# A nanobody against succinate dehydrogenase assembly factor 2

The starting design was a nanobody of 122 residues, set against a mostly helical surface of mitochondrial succinate dehydrogenase assembly factor 2 from Rhabditina. Nothing here was measured: every structure and outcome came from computational prediction.

Target sequence: MFSSTPAASTAAEDLDLMRARLLYQSKKRGILENDILIGTFAERYLPKMTQEQLESYDKLINGEHMEWDLFYYMSGRKEPPADVANSSAFKLIKAFVDKKQFAGDSEAK

Starting nanobody: QVQLVESGGALVQPGGSLRLSCAASGFTFDPISVRWYRQAPGKEREWVATILIELNQMAYEDSVKGRFTISRDDARNTVYLQMNSLKPEDTAVYYCAKVDLDGFTYGLSVSWGQGTQVTVSS

Computed backbone of the complex, before any changes:
């Protein structure tokens, strides 16, 4: 009889791959304004996100919402629907946007 | 209707500086973003810089980083492109573009100016 150790959780490895994928996807949105806004957020925050936040972020940026709708939700020009408003990732992005400094903190790389 | 007017293009020597203006007339200037593009003879139009207006967040194409600065003056409804350390390869017609929501196409509406010529030559 073969006894095998249950497949060890590779959450750290899976999360590292997930962070790398999401960083790439954040910088390649298809509209320049989201490349800038979402890409800048991702560079700063993805390394700090929990698994739950990464899963929430994945659903947000890779879900069914149009790119301009995402920009309008994040910038406050349009009221987000409940699924977006309750997203833990969206709350982080909104806090990032609300705290943007006046003096042109704008690294697009 | 709405018109964008670029100005400030000139002939300058290498190493020189120039400030381009993108002004809107006849309306409240509240776009989503303003982008600068340039087109050299025989080349495709290329992106240079963008400012996200409400977020005051700017981005630049790699070859102009550290030399070009985009800014705005809300009192004059104008966006500027300050160009320093100019090189012959910066020679082009420079266009500003205003980006707004287009409710009919579910996307952006982009309005272009007619362009202003920048020539960097000894």
């Amino acid at each position: 009889m073969f006894s095998s150790t249950p497949a060890a959780s590779t959450a750290a490895e899976d999360l590292d791959l997930m962070r790398a994928r999401l960083l790439y996807q954040s910088k390649k949105r298809g509209i320049l304004e989201n490349d800038i806004l979402i890409g800048t957020f991702a560079e700063r925050y993805l390394p700090k996100m929990t698994q739950e936040q990464l899963e929430s972020y994945d659903k947000l940026i890779n879900g069914e919402h149009m790119e301009w709708d995402l920009f309008y939700y994040m910038s406050g020009r349009k009221e987000p629907p409940a699924d977006v408003a309750n997203s833990s990732a969206f709350k982080l992005i909104k806090a990032f946007v609300d705290k943007k400094q006046f003096a042109g903190d704008s690294e697009a790389k | 209707q709405v018109q964008l007017v670029e100005s400030g293009g000139a002939l300058v020597q290498p190493g020189g500086s120039l400030r381009l203006s993108c002004a809107a007339s006849g309306f409240t200037f509240d776009p989503i973003s303003v982008r600068w593009y340039r087109q050299a003879p025989g080349k495709e139009r290329e992106w240079v810089a963008t400012i996200l207006i409400e977020l005051n967040q700017m981005a630049y194409e790699d070859s102009v980083k550290g030399r070009f600065t985009i800014s705005r003056d809300d009192a004059r409804n104008t966006v500027y492109l300050q160009m320093n350390s100019l090189k012959p390869e910066d020679t082009a017609v420079y266009y500003c573009a205003k980006v707004d929501l287009d409710g009919f196409t579910y996307g952006l509406s982009v309005s272009w100016g007619q362009g202003t010529q920048v020539t960097v030559s000894s």

Numbering runs sequentially along each chain, without an antibody scheme. In the nanobody's CDR1, S33 formed a hydrogen bond and R35 a salt bridge with target E33, while binder I32 lay against target F71 and R77. Framework W47 covered target L32. CDR2 spread across target I36, L37, T40 and V97, and its E54 paired with target R77. From CDR3, L101 met target Y72.

## The surface around target E33

Step 1, R35Y/T50I, was predicted to be severely damaging. Both original residues had touched target L32, with the arginine also pairing with target E33 and the threonine reaching target I36. The edited nanobody could not be placed reliably. Losing the salt bridge was a plausible cause, but the two edits were not separated.

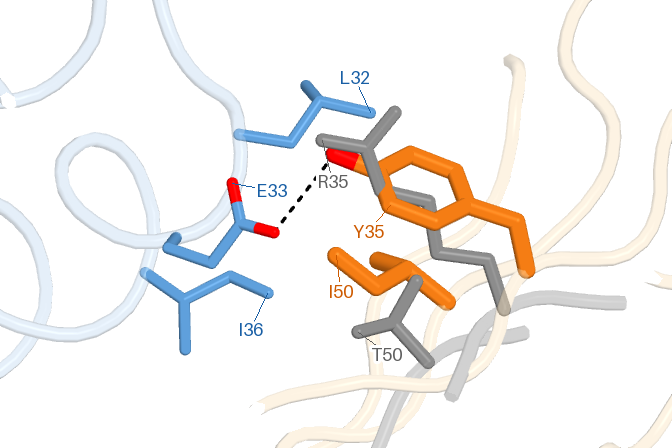
R35Y/T50I beside target L32, E33 and I36, with old side chains in gray, new ones in orange and target residues in blue. Dashes in these pictures mark polar contacts in a single prediction; the text follows the consensus of the predictions, so the two can differ.

With S33H/L101W in step 2, computed binding went down sharply. The serine had hydrogen-bonded to target E33, and the leucine had rested on target Y72. Both replacements were bulkier, so crowding was possible, although no dependable pose emerged to show where.

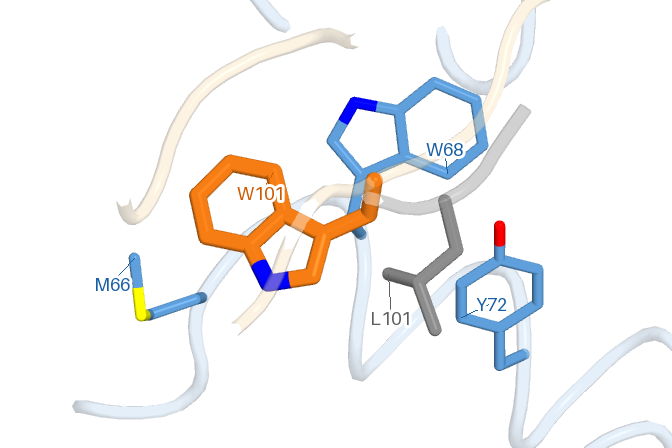
L101W with target M66, W68 and Y72.

Step 3 tried S33E alone, which came out far behind the starting design in the prediction. The placement again became uncertain. Replacing a small hydrogen-bond donor with a longer, negative side chain probably caused both crowding and repulsion at target E33.

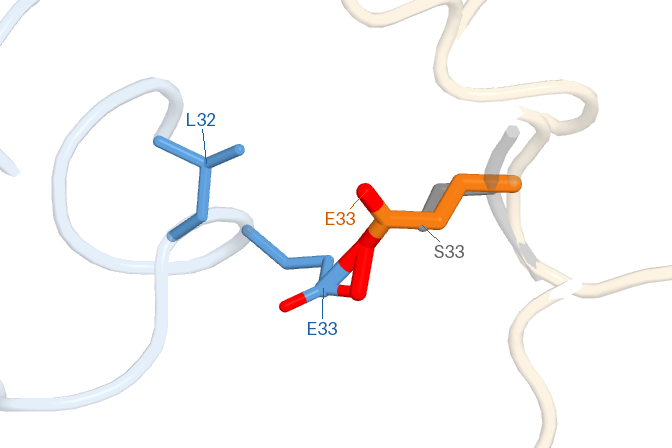
S33E next to target L32 and E33.

## CDR3 and the CDR2 patch

In step 4, T105G/Y106R increased predicted affinity, and both edits were carried forward. The threonine had made no consistent contact, whereas the glycine grazed target W68, D69 and Y72. The tyrosine had brushed target M66 and W68, and the arginine brushed only W68. Glycine may have let the loop settle differently, but such faint contacts did not explain the gain.

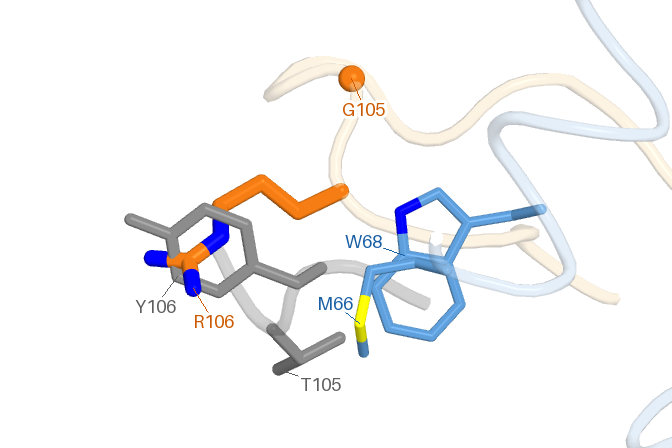
T105G/Y106R near target M66 and W68.

E54I, in step 5, was predicted to be advantageous and was also kept. The salt bridge to target R77 gave way to isoleucine packing against target S75, V97 and Q101. Binder L52, L55 and L101 also gained contact with target F71, F96 and R77, respectively. An exposed salt bridge competes with water, so burying nonpolar surface may have been worth more here.

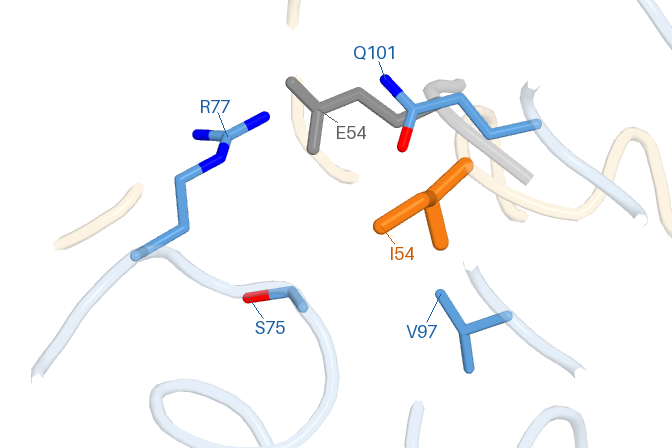
E54I among target S75, R77, V97 and Q101.

Step 6 introduced L55T, and the predicted effect was negative relative to the best design so far. Leucine had spanned target L37, F96, V97 and K100, but threonine reached only the last two. The shorter, more polar side chain probably left this hydrophobic patch underfilled. A new salt bridge from binder D30 to target R77 did not make up the difference.

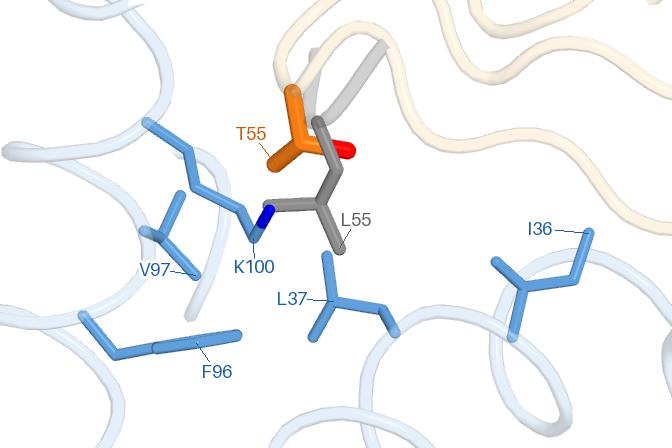
L55T with target L37, F96, V97 and K100.

For A59W/D102M in step 7, predicted affinity decreased greatly. Tryptophan kept alanine's contact with target I36 and added T40, while methionine preserved aspartate's backbone hydrogen bond to target Y72. These contacts left the loss unexplained.

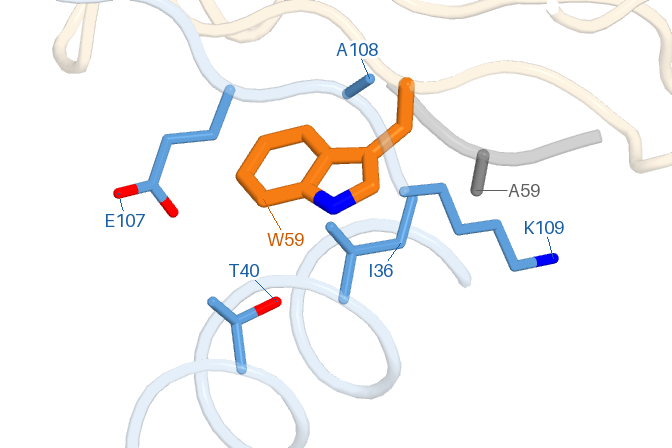
A59W beside target I36 and T40.

## Near target F71 and W68

I32V, in step 8, was predicted to be tolerated, with essentially no change, and was not adopted. Valine lay against target F71 as isoleucine had, suggesting that the extra carbon mattered little.

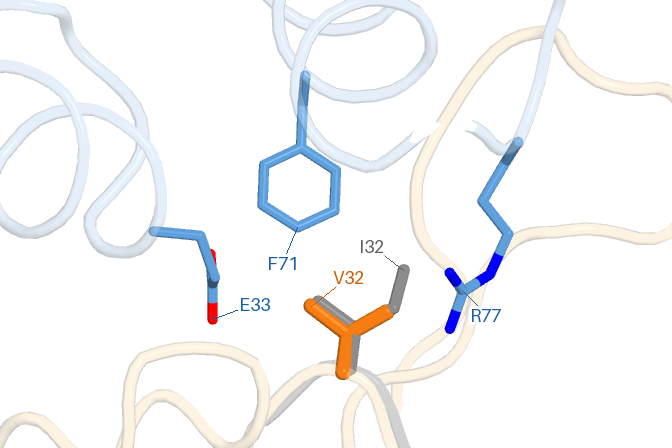
I32V with target E33, F71 and R77.

Step 9 made V99R, and computed binding went down steeply. Valine had only skimmed target E33. Arginine formed no salt bridge with that glutamate and instead leaned on target W68, while binder G107 lost its backbone hydrogen bond to target Y72. The long side chain may have disturbed the seating of CDR3.

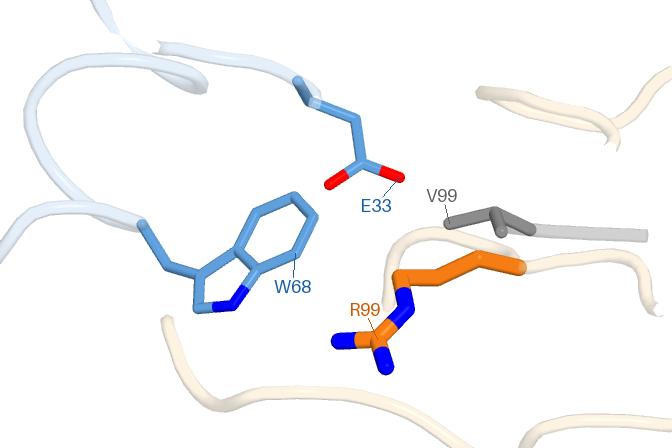
V99R with target E33 and W68.

## CDR2 and the surface around target V97

In step 10, L55G/R106Y came out far behind in the prediction. Glycine gave up leucine's packing, leaving only glancing contact with target V97, K100 and Q101. Binder position 106 kept its backbone hydrogen bond to target W68. The emptied patch was the more visible change, though either edit could have contributed.

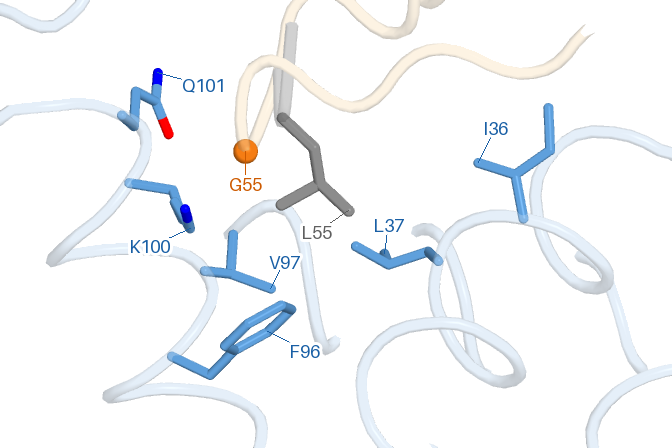
L55G with target L37, F96, V97, K100 and Q101.

The predicted effect of I54Y/D102Y, step 11, was strongly negative. Binder Y54 packed against and hydrogen-bonded to target R77, leaving the S75, V97 and Q101 surface that isoleucine had covered. Binder L52 and L101 lost target F71, and binder L55 lost target F96. The backbone bond from position 102 to target Y72 survived. Looser hydrophobic packing was a likely cause, attributable to neither edit alone.

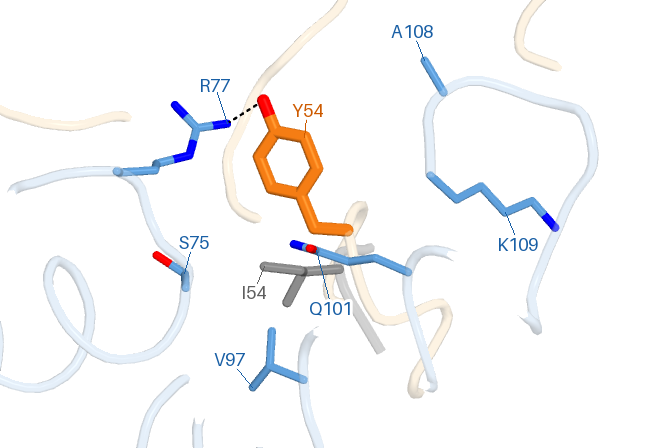
I54Y among target S75, R77, V97 and Q101.

Step 12 combined L52I/L55G, and predicted affinity decreased. Isoleucine at 52 met the same target residues as leucine: E33, I36, L37 and F71. Glycine at 55 retained just a trace of contact with target V97. As in the earlier steps that shortened this side chain, lost packing seemed the likeliest explanation.

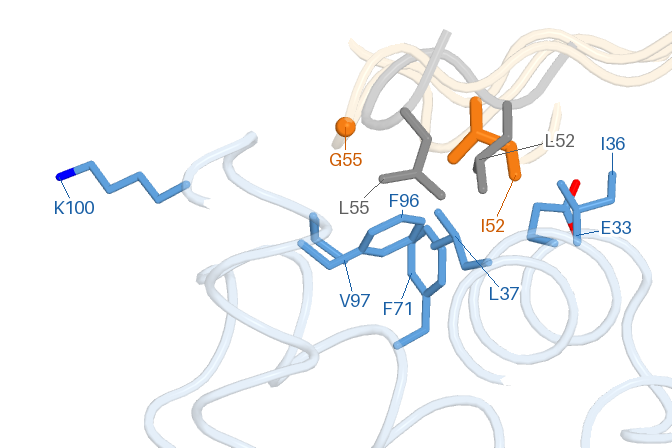
L52I/L55G with target E33, I36, L37, F71, F96 and V97.

L55F/G105V, in step 13, was predicted to be damaging. Phenylalanine kept target L37 and V97 but exchanged F96 and K100 for F71, S75 and Q101, and the nanobody shifted. Valine lost glycine's light contacts with target D69, Y72 and K78. Shape may therefore have mattered as well as hydrophobicity at position 55, although the valine could also have been responsible.

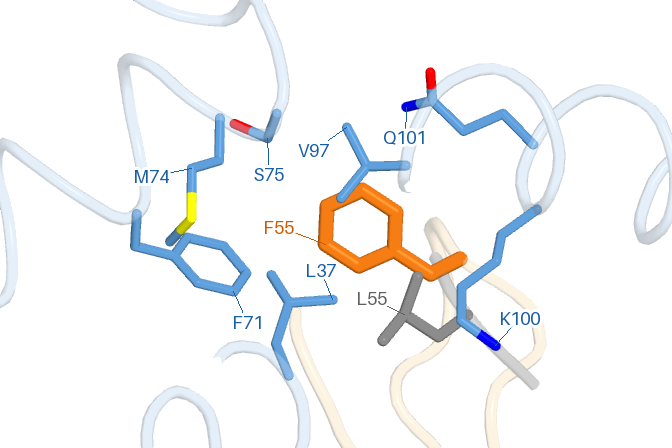
L55F among target L37, F71, S75, V97 and Q101.

## Target E33 and the F71–Y72 surface

With R35V in step 14, computed binding went down drastically. Arginine had supplied both packing on target L32 and the salt bridge to target E33, and with valine no trustworthy pose was found. This single edit isolated the position's importance, probably a matter of both reach and charge.

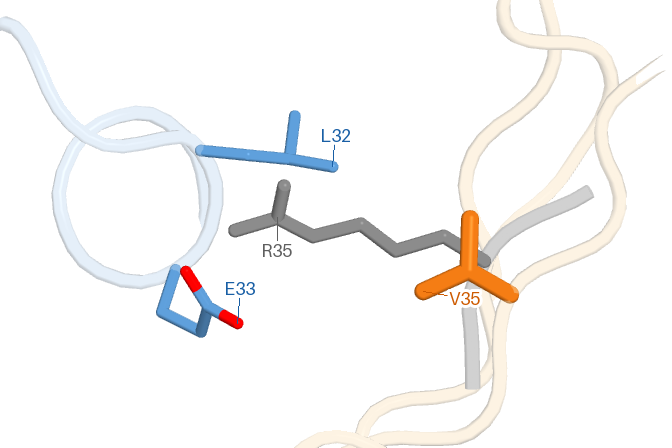
R35V beside target L32 and E33.

Step 15, R35K/L101M, came out far behind the best design so far in the prediction. Lysine preserved the salt bridge to target E33 but no longer touched target L32. Methionine kept target Y72 but lost leucine's contacts with F71 and R77, and binder D102 lost its backbone bond to target Y72. Both edits were chemically conservative, yet each shed packing that may have been important.

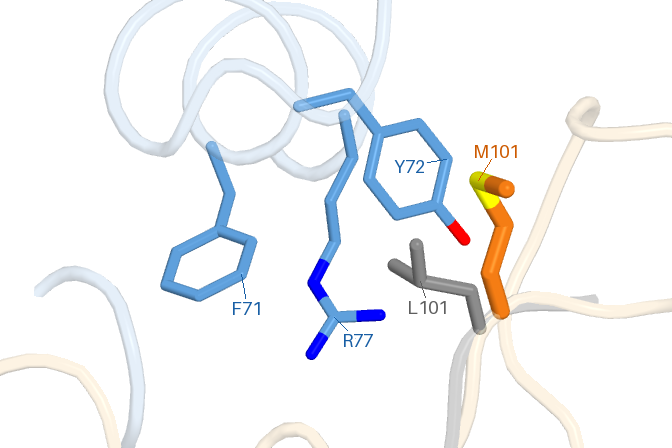
L101M with target F71, Y72 and R77.

In step 16, L101F increased predicted affinity and joined the best design so far. Phenylalanine touched target F71, Y72 and R77, just as leucine had. The gain presumably lay in the quality of the fit, since a flat ring can pack broadly against aromatic neighbours and an arginine side chain.

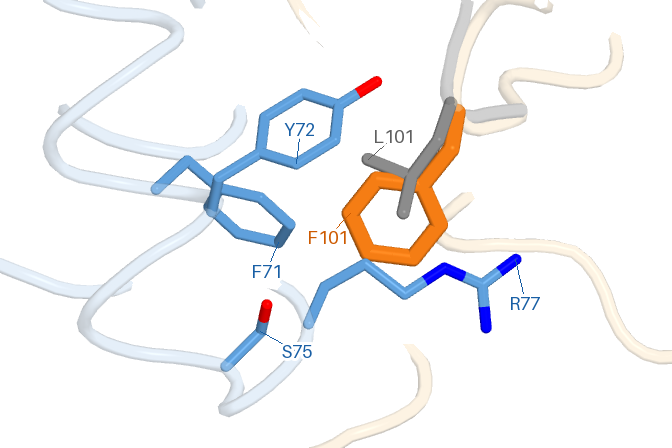
L101F with target F71, Y72, S75 and R77.

## The rim near target R77 and K78

Step 17 paired I54Y/G105R, with a negative predicted effect. Tyrosine kept target S75 but traded isoleucine's contact with target V97 for packing and a hydrogen bond at target R77. Arginine lost the backbone hydrogen bond that glycine had by then formed with target K78, and found no stable partner. Either loss could have contributed.

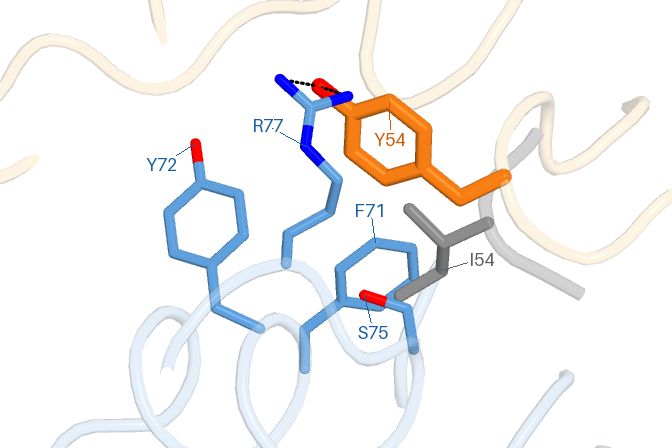
I54Y near target F71, Y72, S75 and R77, with the old binder overlaid on the new pose.

For G107E in step 18, computed binding went down. Glycine's backbone hydrogen bond to target Y72 faded to a marginal contact, and binder G105 lost its bond to target K78. Glycine allows backbone angles that are difficult for other residues, so glutamate may have reshaped the loop.

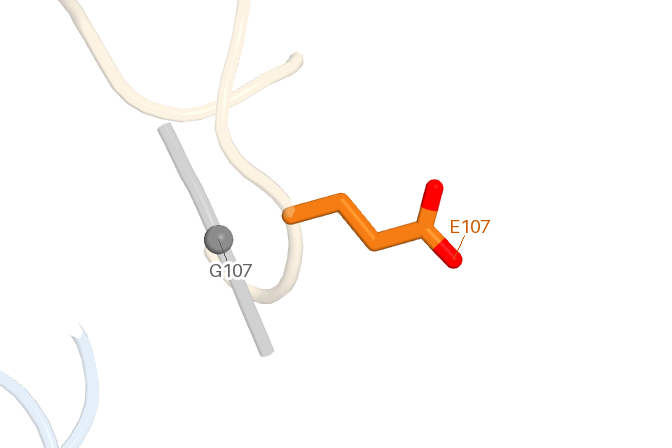
G107E with the old binder overlaid on the new pose and no target residue near enough to draw.

## The whole interface

The best design overall carried E54I/L101F/T105G/Y106R. It came out far ahead of the start in the prediction, with a confidently modelled interface.

Final nanobody: QVQLVESGGALVQPGGSLRLSCAASGFTFDPISVRWYRQAPGKEREWVATILIILNQMAYEDSVKGRFTISRDDARNTVYLQMNSLKPEDTAVYYCAKVDFDGFGRGLSVSWGQGTQVTVSS

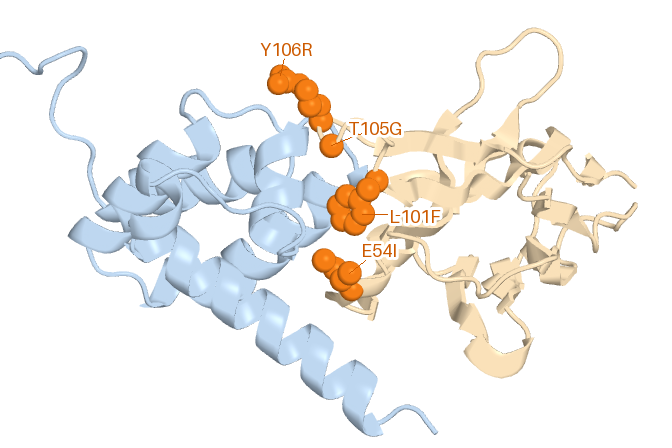
The final complex, with the target in pale blue, the binder in pale orange and side chains changed from the start as orange spheres.

The predictions favored anchoring target E33 with binder S33 and R35, a small hydrogen-bond donor beside a long, positive side chain that also covered target L32. In CDR2 they favored aliphatic packing: isoleucine at 54 against target S75 and V97, and leucine at 55 across target L37, F96, V97 and K100. In CDR3 they favored phenylalanine at 101 against target F71, Y72 and R77, and glycines at 105 and 107, whose backbones bonded to target K78 and Y72. Binder position 32 accepted either isoleucine or valine.

Single edits argued against glutamate at binder positions 33 and 107, valine at 35, threonine at 55 and arginine at 99. Aromatic rings at 54, 55 and 59 also looked worth avoiding, though that evidence came only from paired edits.